# Tuning a minibinder against a SnoaL-like protein

The target was a SnoaL-like domain-containing protein from Actinomycetes.

Target sequence: MTSTTTVIDRLVEAINAHDLDAIETCFAPGYSVTTPAHPARSFTGRENVRRNWEGILAAHPTVYARAESRVHSGDEIWAEWEYTSDVGEHGQFWFRGVAITVISQGVIESARFYVEPVDTEGSPVRW

Starting binder: MLSDEELERKLNRLTNWMNYDIATKGKEPARKLLKIFEELIKELKDPEKKKKYEKIAERKRKILAQ

Predicted starting complex, target first:
């Protein structure tokens, strides 16, 4: 066993197990998240994390997550996240980007979230 | 005016945000996005692309009517 397991590892495992209780416990009760590219999507309260994942898992039962390219910077963990599902009745859940999580006492206290939809059908932009 | 390629990028992004909103924030935010989505479809020049996105809009309308 290594001591390098992080709350980010726990969160990835909880999401992939579709375990709402485990997901919620990864966050501080007063958790806050800002989404700077989409400010209106910011929210507080870990109960809203649970509610969001409950809806995502219900609508997209094949969804899974990964968090890669992790960098520790003080109390922050920067990671490249992907959330993806099969195409189902509600379409596909497919997002990628960086989340910057502030870890305190083994849980995620806050985050800055720069995760965007994946679009594979657009033409390349030429400059 | 936007090219069909630029319109498709916007339409694809809106589709994904509608899927997110339907799953998490409920139907009302997704209805607002669908309104924008349907307006962008009107600007497409290629009729096959227009048909493609009209089918997506119809599916979302059905989901949001439930």

All structures and binding outcomes here were computed by a model, and none was measured in the lab.

## The Ser123 loop and the surface around Arg41

The first round changed the binder's Arg9 to Tyr in helix 1 and Leu33 to Glu in helix 2, and predicted affinity rose. Arg9 had hydrogen-bonded to the backbone of target Ser123, whereas the tyrosine only brushed that loop. Leu33 had hardly reached target Arg41, but the glutamate formed a salt bridge with it. Binder Arg13 also settled against target Pro117. The new charge pair was a plausible source of the gain, though neither mutation was tested alone. Both were carried forward.

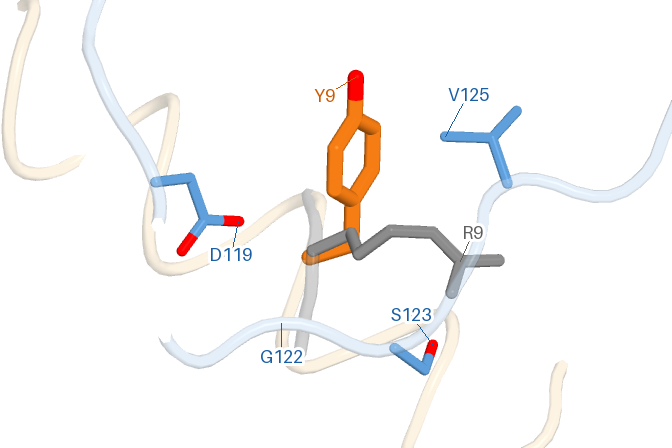
Arg9 to Tyr, with the old side chain in gray, the new one in orange, and target Asp119, Gly122, Ser123 and Val125 in blue. Only one of the repeated predictions is pictured each time, with dashes for its possible hydrogen bonds; the description keeps to bonds found in a majority of the models.

Next came Trp17 to Ser in helix 1, together with Glu33 to Lys. The modelled interaction got much weaker. Trp17 had rested against target His38, Arg41, Phe95 and Pro117, but this variant could not be placed with confidence. Losing the large ring and reversing a charge beside Arg41 could each have contributed.

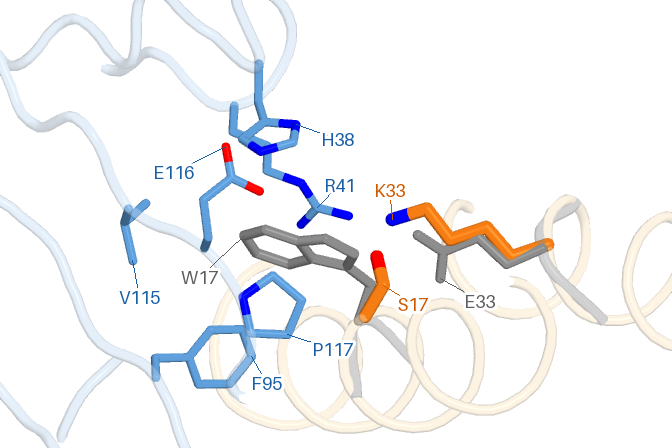
Trp17 to Ser and Glu33 to Lys, laid onto the earlier pose near target His38, Arg41, Phe95 and Pro117.

Changing Asp21 to Phe, one turn along from Trp17, made a far poorer predicted binder. The aspartate had formed its own salt bridge with target Arg41, which an uncharged ring cannot do. No reliable pose emerged to show where the ring went.

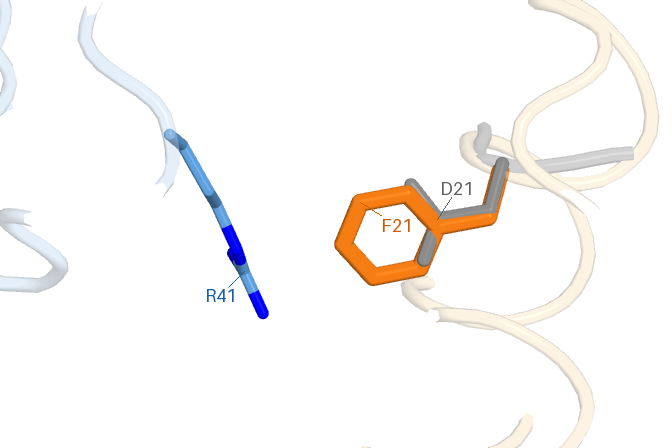
Asp21 to Phe beside target Arg41.

With Lys10 to Glu in helix 1, predicted affinity fell. Neither side chain made steady contact with the target, so direct contacts did not explain the result. The effect may have been indirect: binder Arg13 lost its salt bridge to target Glu116 and its contact with Pro117, while binder Glu5 stopped resting on target Ser123.

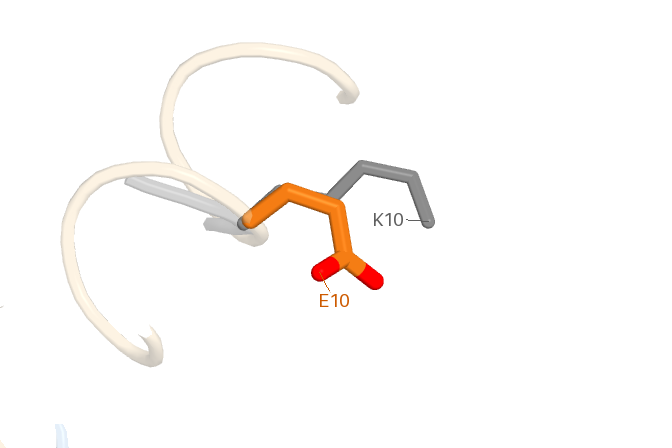
Lys10 to Glu, with no target residue near enough to draw.

## Gln92 and the neighbouring aromatic patch

The next round took Asn19 to Ser in helix 1, and the modelled interaction weakened. Asparagine had hydrogen-bonded to the backbone of target Gln92, while serine merely grazed the target's His60, His90 and Phe93. Serine can form hydrogen bonds too, but it was probably too short to make this one.

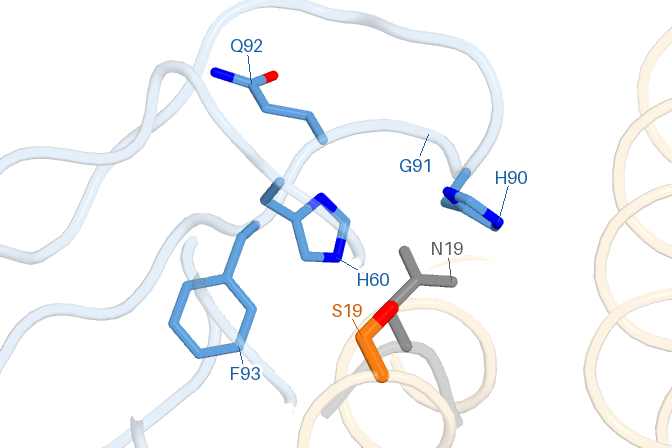
Asn19 to Ser among target His60, His90, Gln92 and Phe93.

At the adjacent position, Tyr20 to Trp raised predicted affinity sharply. Tyrosine had lain against Phe93 and Phe95 on the target's strands. Tryptophan kept both and also reached Tyr83 and Val115, suggesting that its double ring covered this hydrophobic patch more fully.

Earlier in the helix, binder Glu5 traded packing against target Ser123 for a hydrogen bond between their backbones, and binder Tyr9 settled onto target Asp119. Binder Glu8 came close to the like-charged target Glu121, a possible cost. The Trp20 variant became the best design so far.

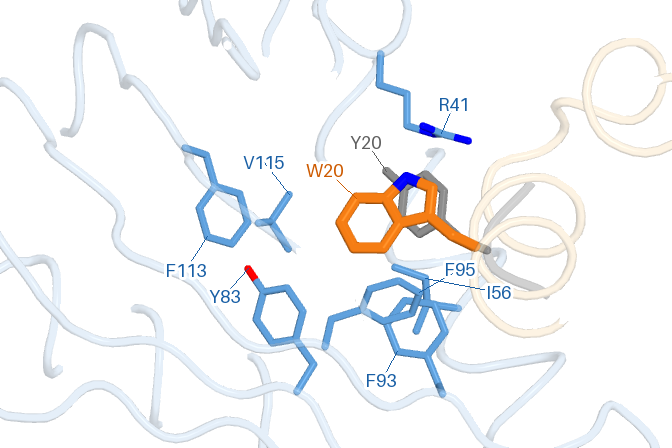
Tyr20 to Trp with target Tyr83, Phe93, Phe95 and Val115.

## From Pro117 to Ser123

Mutating Trp17 to Asp left the modelled interaction far weaker. Tryptophan had spanned target His38, Arg41, Phe95 and Pro117, and the variant had no dependable pose. An acid might seem a natural partner for Arg41, but charge apparently could not replace a broad ring.

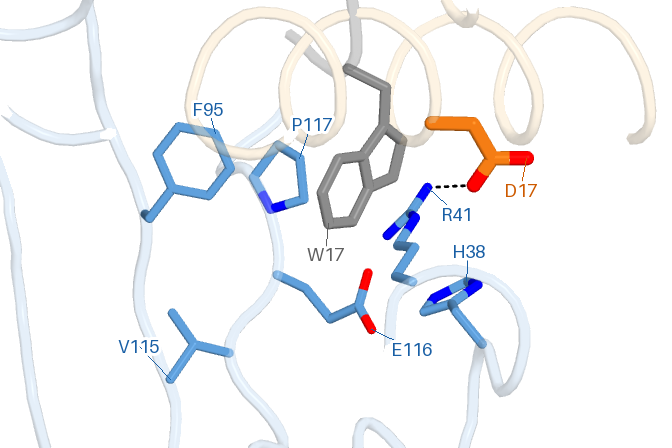
Trp17 to Asp near target His38, Arg41, Phe95 and Pro117.

Near the start of helix 1, Glu5 to Leu left predicted affinity about the same. Leucine leaned on target Ser123 in place of the hydrogen bond between backbones. Binder Tyr9 lost its packing against target Gly122 and Ser123, and binder Arg13 lost its salt bridge to target Asp119. This end of the interface seemed to tolerate some rearrangement, and Glu5 stayed.

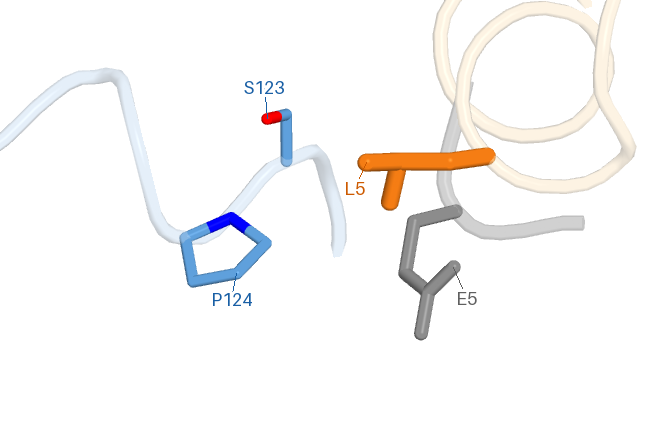
Glu5 to Leu beside target Ser123 and Pro124.

Asn16 to Phe, in the middle of helix 1, gave a much poorer predicted binder. Asparagine had fitted against target Phe95 and Pro117 while hydrogen-bonding to the backbone of Val118. A phenyl ring cannot make that bond and may have been too bulky, though the variant's placement was too uncertain to tell.

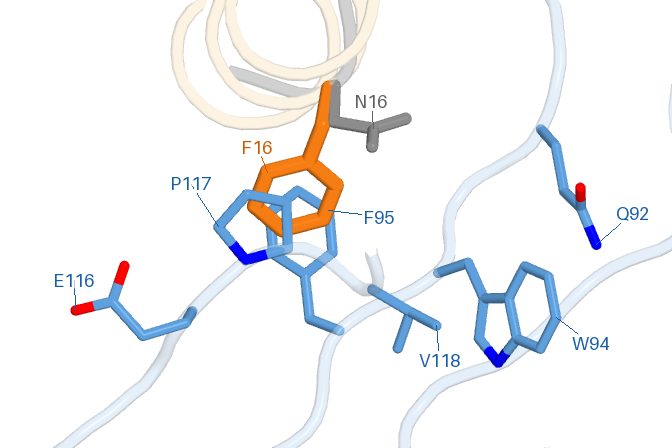
Asn16 to Phe, laid onto the earlier pose beside target Phe95, Pro117 and Val118.

The following round paired Tyr9 to His with Asp21 to Arg, and predicted affinity dropped steeply. Tyr9 had lain along target Asp119, Gly122, Ser123 and Pro124, whereas histidine engaged only Asp119, through packing and a hydrogen bond. Arg21 put a positive charge next to target Arg41, where there had been a salt bridge. Binder Arg13 also lost its bridge to target Asp119, and binder Glu5 changed how it hydrogen-bonded to target Ser123. Repulsion at Arg41 was a likely factor, but the two mutations' effects could not be separated.

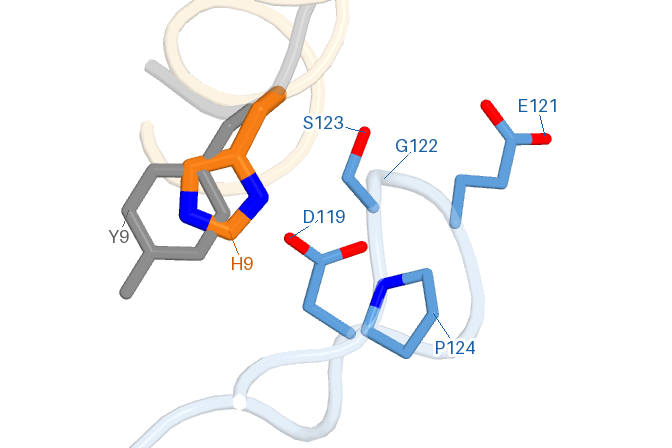
Tyr9 to His along target Asp119, Gly122, Ser123 and Pro124.

When the mutation was Trp17 to Thr, the modelled interaction weakened greatly, and no convincing bound arrangement was found. Like serine and aspartate, threonine is much smaller than tryptophan. All three results fitted the idea that the target surface between His38, Arg41, Phe95 and Pro117 needed a large side chain to cover it.

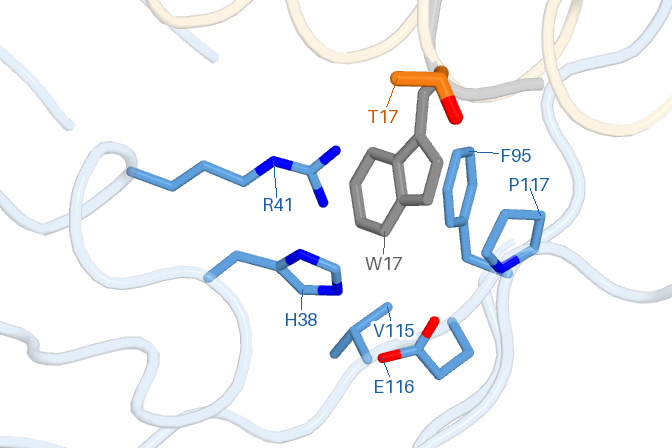
Trp17 to Thr with target His38, Arg41, Phe95 and Pro117.

## The charges at Arg41, Glu116 and Asp119

Asp21 to Tyr brought a large fall in predicted affinity and left the binder's position unresolved. Tyrosine offers a hydroxyl that phenylalanine lacks, but it is still bulky and neutral. It presumably could not stand in for the aspartate's salt bridge to target Arg41.

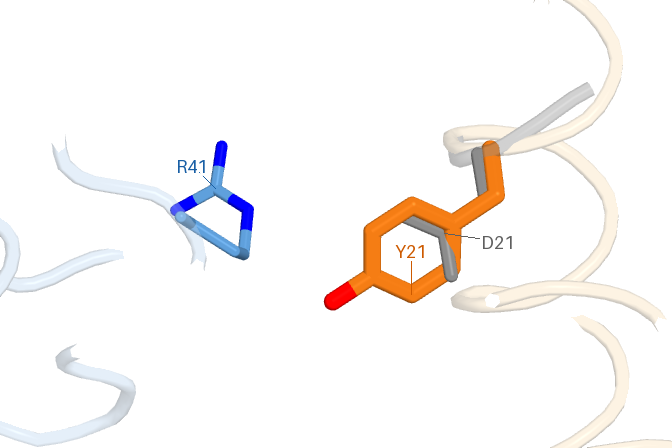
Asp21 to Tyr next to target Arg41.

Two helix 1 mutations, Arg13 to Lys and Asp21 to Gln, together produced a far poorer predicted binder. Arg13 had formed salt bridges with target Glu116 and Asp119 and lain against Pro117. Lysine keeps the charge but lacks arginine's broad, forked tip, and glutamine offers target Arg41 no negative charge. With no trustworthy pose, either change or both could have been responsible.

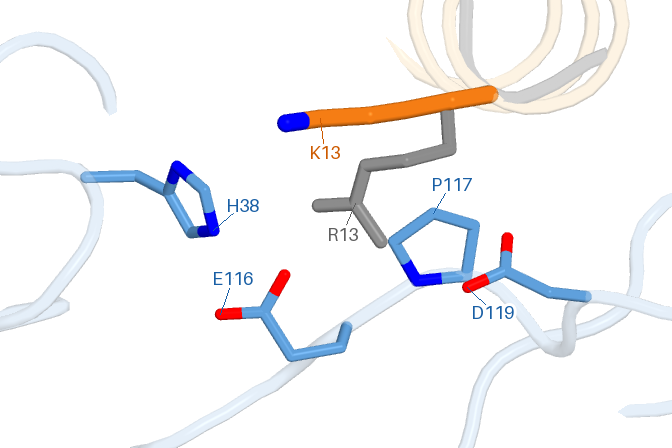
Arg13 to Lys, laid onto the earlier pose near target His38, Glu116, Pro117 and Asp119.

## Polar contacts at Gln92 and Asn52

After Asn19 to Tyr, the modelled interaction was much weaker, and the complex could not be predicted confidently. The ring probably could not reproduce asparagine's hydrogen bond to the backbone of target Gln92, and it may have crowded that loop. A shorter and a larger side chain had now both fared worse, suggesting that reach mattered here.

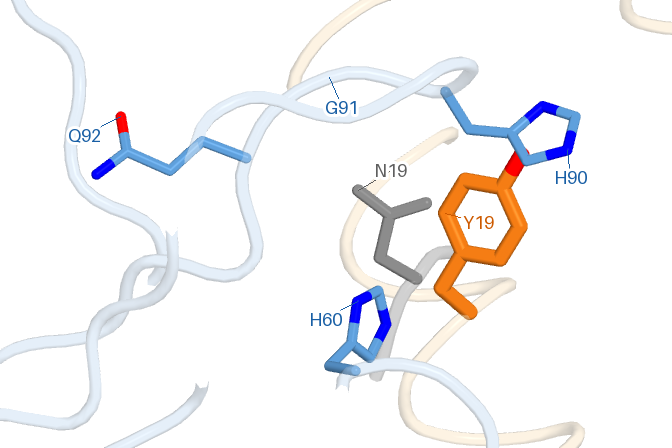
Asn19 to Tyr among target His60, His90, Gly91 and Gln92.

Toward the end of helix 1, Thr24 to Gln lowered predicted affinity. Both side chains sat against Asn52 and Ile56 on a target helix, and glutamine even added a hydrogen bond to Asn52. The contacts therefore did not explain the loss, although holding a longer, more flexible side chain in place can carry a cost.

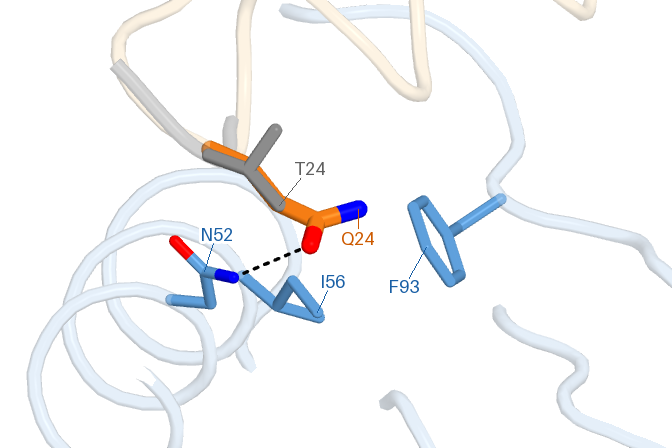
Thr24 to Gln with target Asn52, Ile56 and Phe93.

## Acidic, basic and aromatic surfaces facing helix 1

Predicted affinity fell a long way with Arg13 to Asp. The salt bridges to target Glu116 and Asp119 disappeared, leaving only a glancing touch on Pro117. Binder Glu5 lost its backbone bond to target Ser123, and binder Tyr9 came off target Gly122. Placing a short acid near the target's acids probably turned attraction into repulsion and loosened this end of the helix.

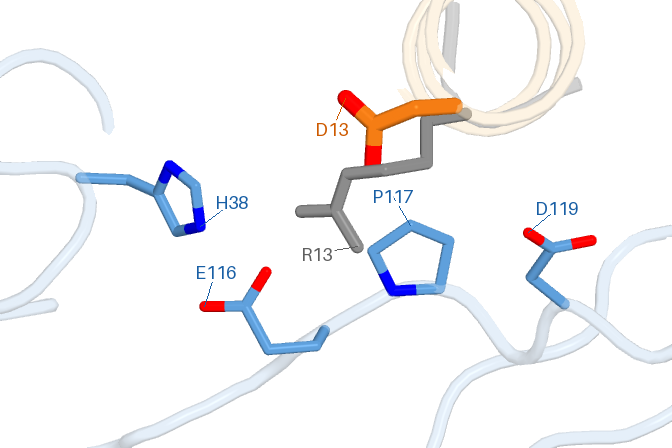
Arg13 to Asp near target His38, Glu116, Pro117 and Asp119.

Lys25 to Arg, at the far end of helix 1, made a better predicted binder. In the best design so far, lysine had rested on target Arg51. Arginine instead lay against target Ala40 and Arg41, despite the latter's matching charge. The packing may have outweighed the repulsion, perhaps helped by binder Asp21 and Glu33, which both paired with Arg41. Arg25 was kept.

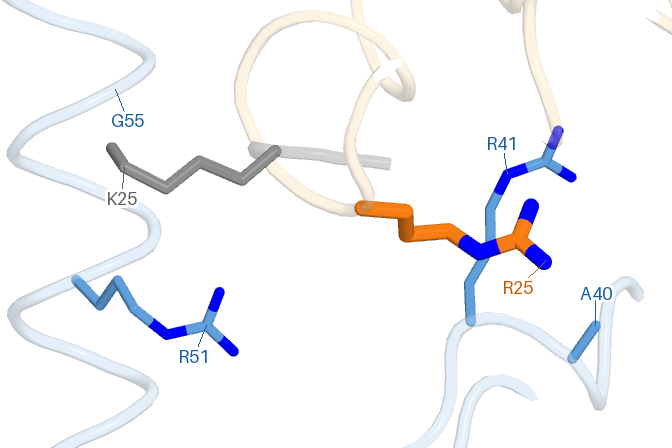
Lys25 to Arg among target Ala40, Arg41, Arg51 and Gly55.

Changing Trp20 to Phe weakened the modelled interaction greatly. Phenylalanine still met target Phe93 and Phe95 but no longer reached Tyr83 or Val115, much like the original tyrosine. Binder Glu5 also lost its backbone bond to target Ser123, and binder Tyr9 its packing on target Asp119. Since both single rings fared much worse than tryptophan, ring size appeared to matter more than the presence of a hydroxyl.

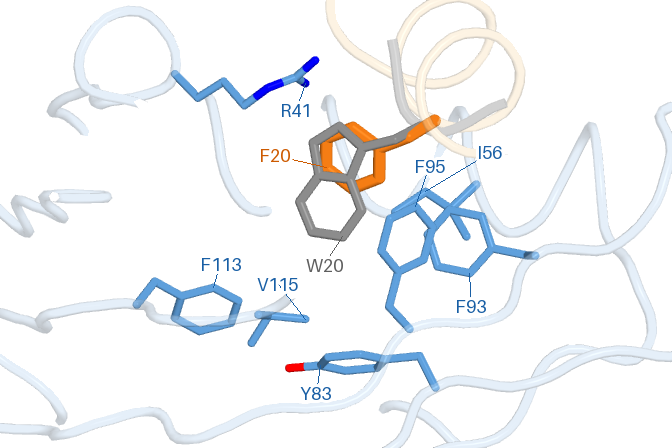
Trp20 to Phe with target Tyr83, Phe93, Phe95 and Val115.

## The whole interface

The best design overall carried Arg9 to Tyr, Tyr20 to Trp, Lys25 to Arg and Leu33 to Glu. It was a far better predicted binder than the starting design, with a confidently modelled interface.

Final binder: MLSDEELEYKLNRLTNWMNWDIATRGKEPARKELKIFEELIKELKDPEKKKKYEKIAERKRKILAQ

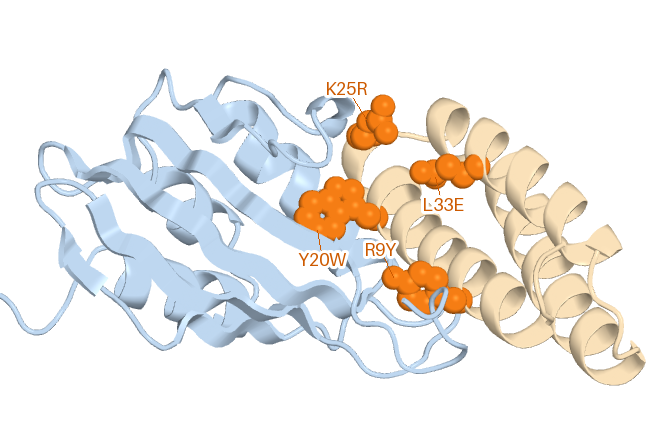
The final complex, with the target in pale blue, the binder in pale orange and the side chains that differ from the start as orange spheres.

The predictions favored a binder whose first helix presented two tryptophans: Trp17 against target His38, Arg41, Phe95 and Pro117, and Trp20 across target Tyr83, Phe93, Phe95 and Val115. Beside them, they favored compact amides at binder positions 16 and 19, which hydrogen-bonded to the target backbone at Val118 and Gln92, and threonine over glutamine at position 24.

Around this core, the preferred charges were binder Arg13 facing target Glu116 and Asp119, and binder Asp21 facing target Arg41. Arginine did better than lysine at binder position 25. Binder Tyr9 and Glu33 helped as a pair, with their separate contributions unknown, while position 5 accepted glutamate or leucine.

On the binder, the predictions argued against small residues at 17, single rings at 20, aromatic replacements at 16, 19 or 21, serine at 19, and an acid at 13 or even at 10, which made no steady contact with the target.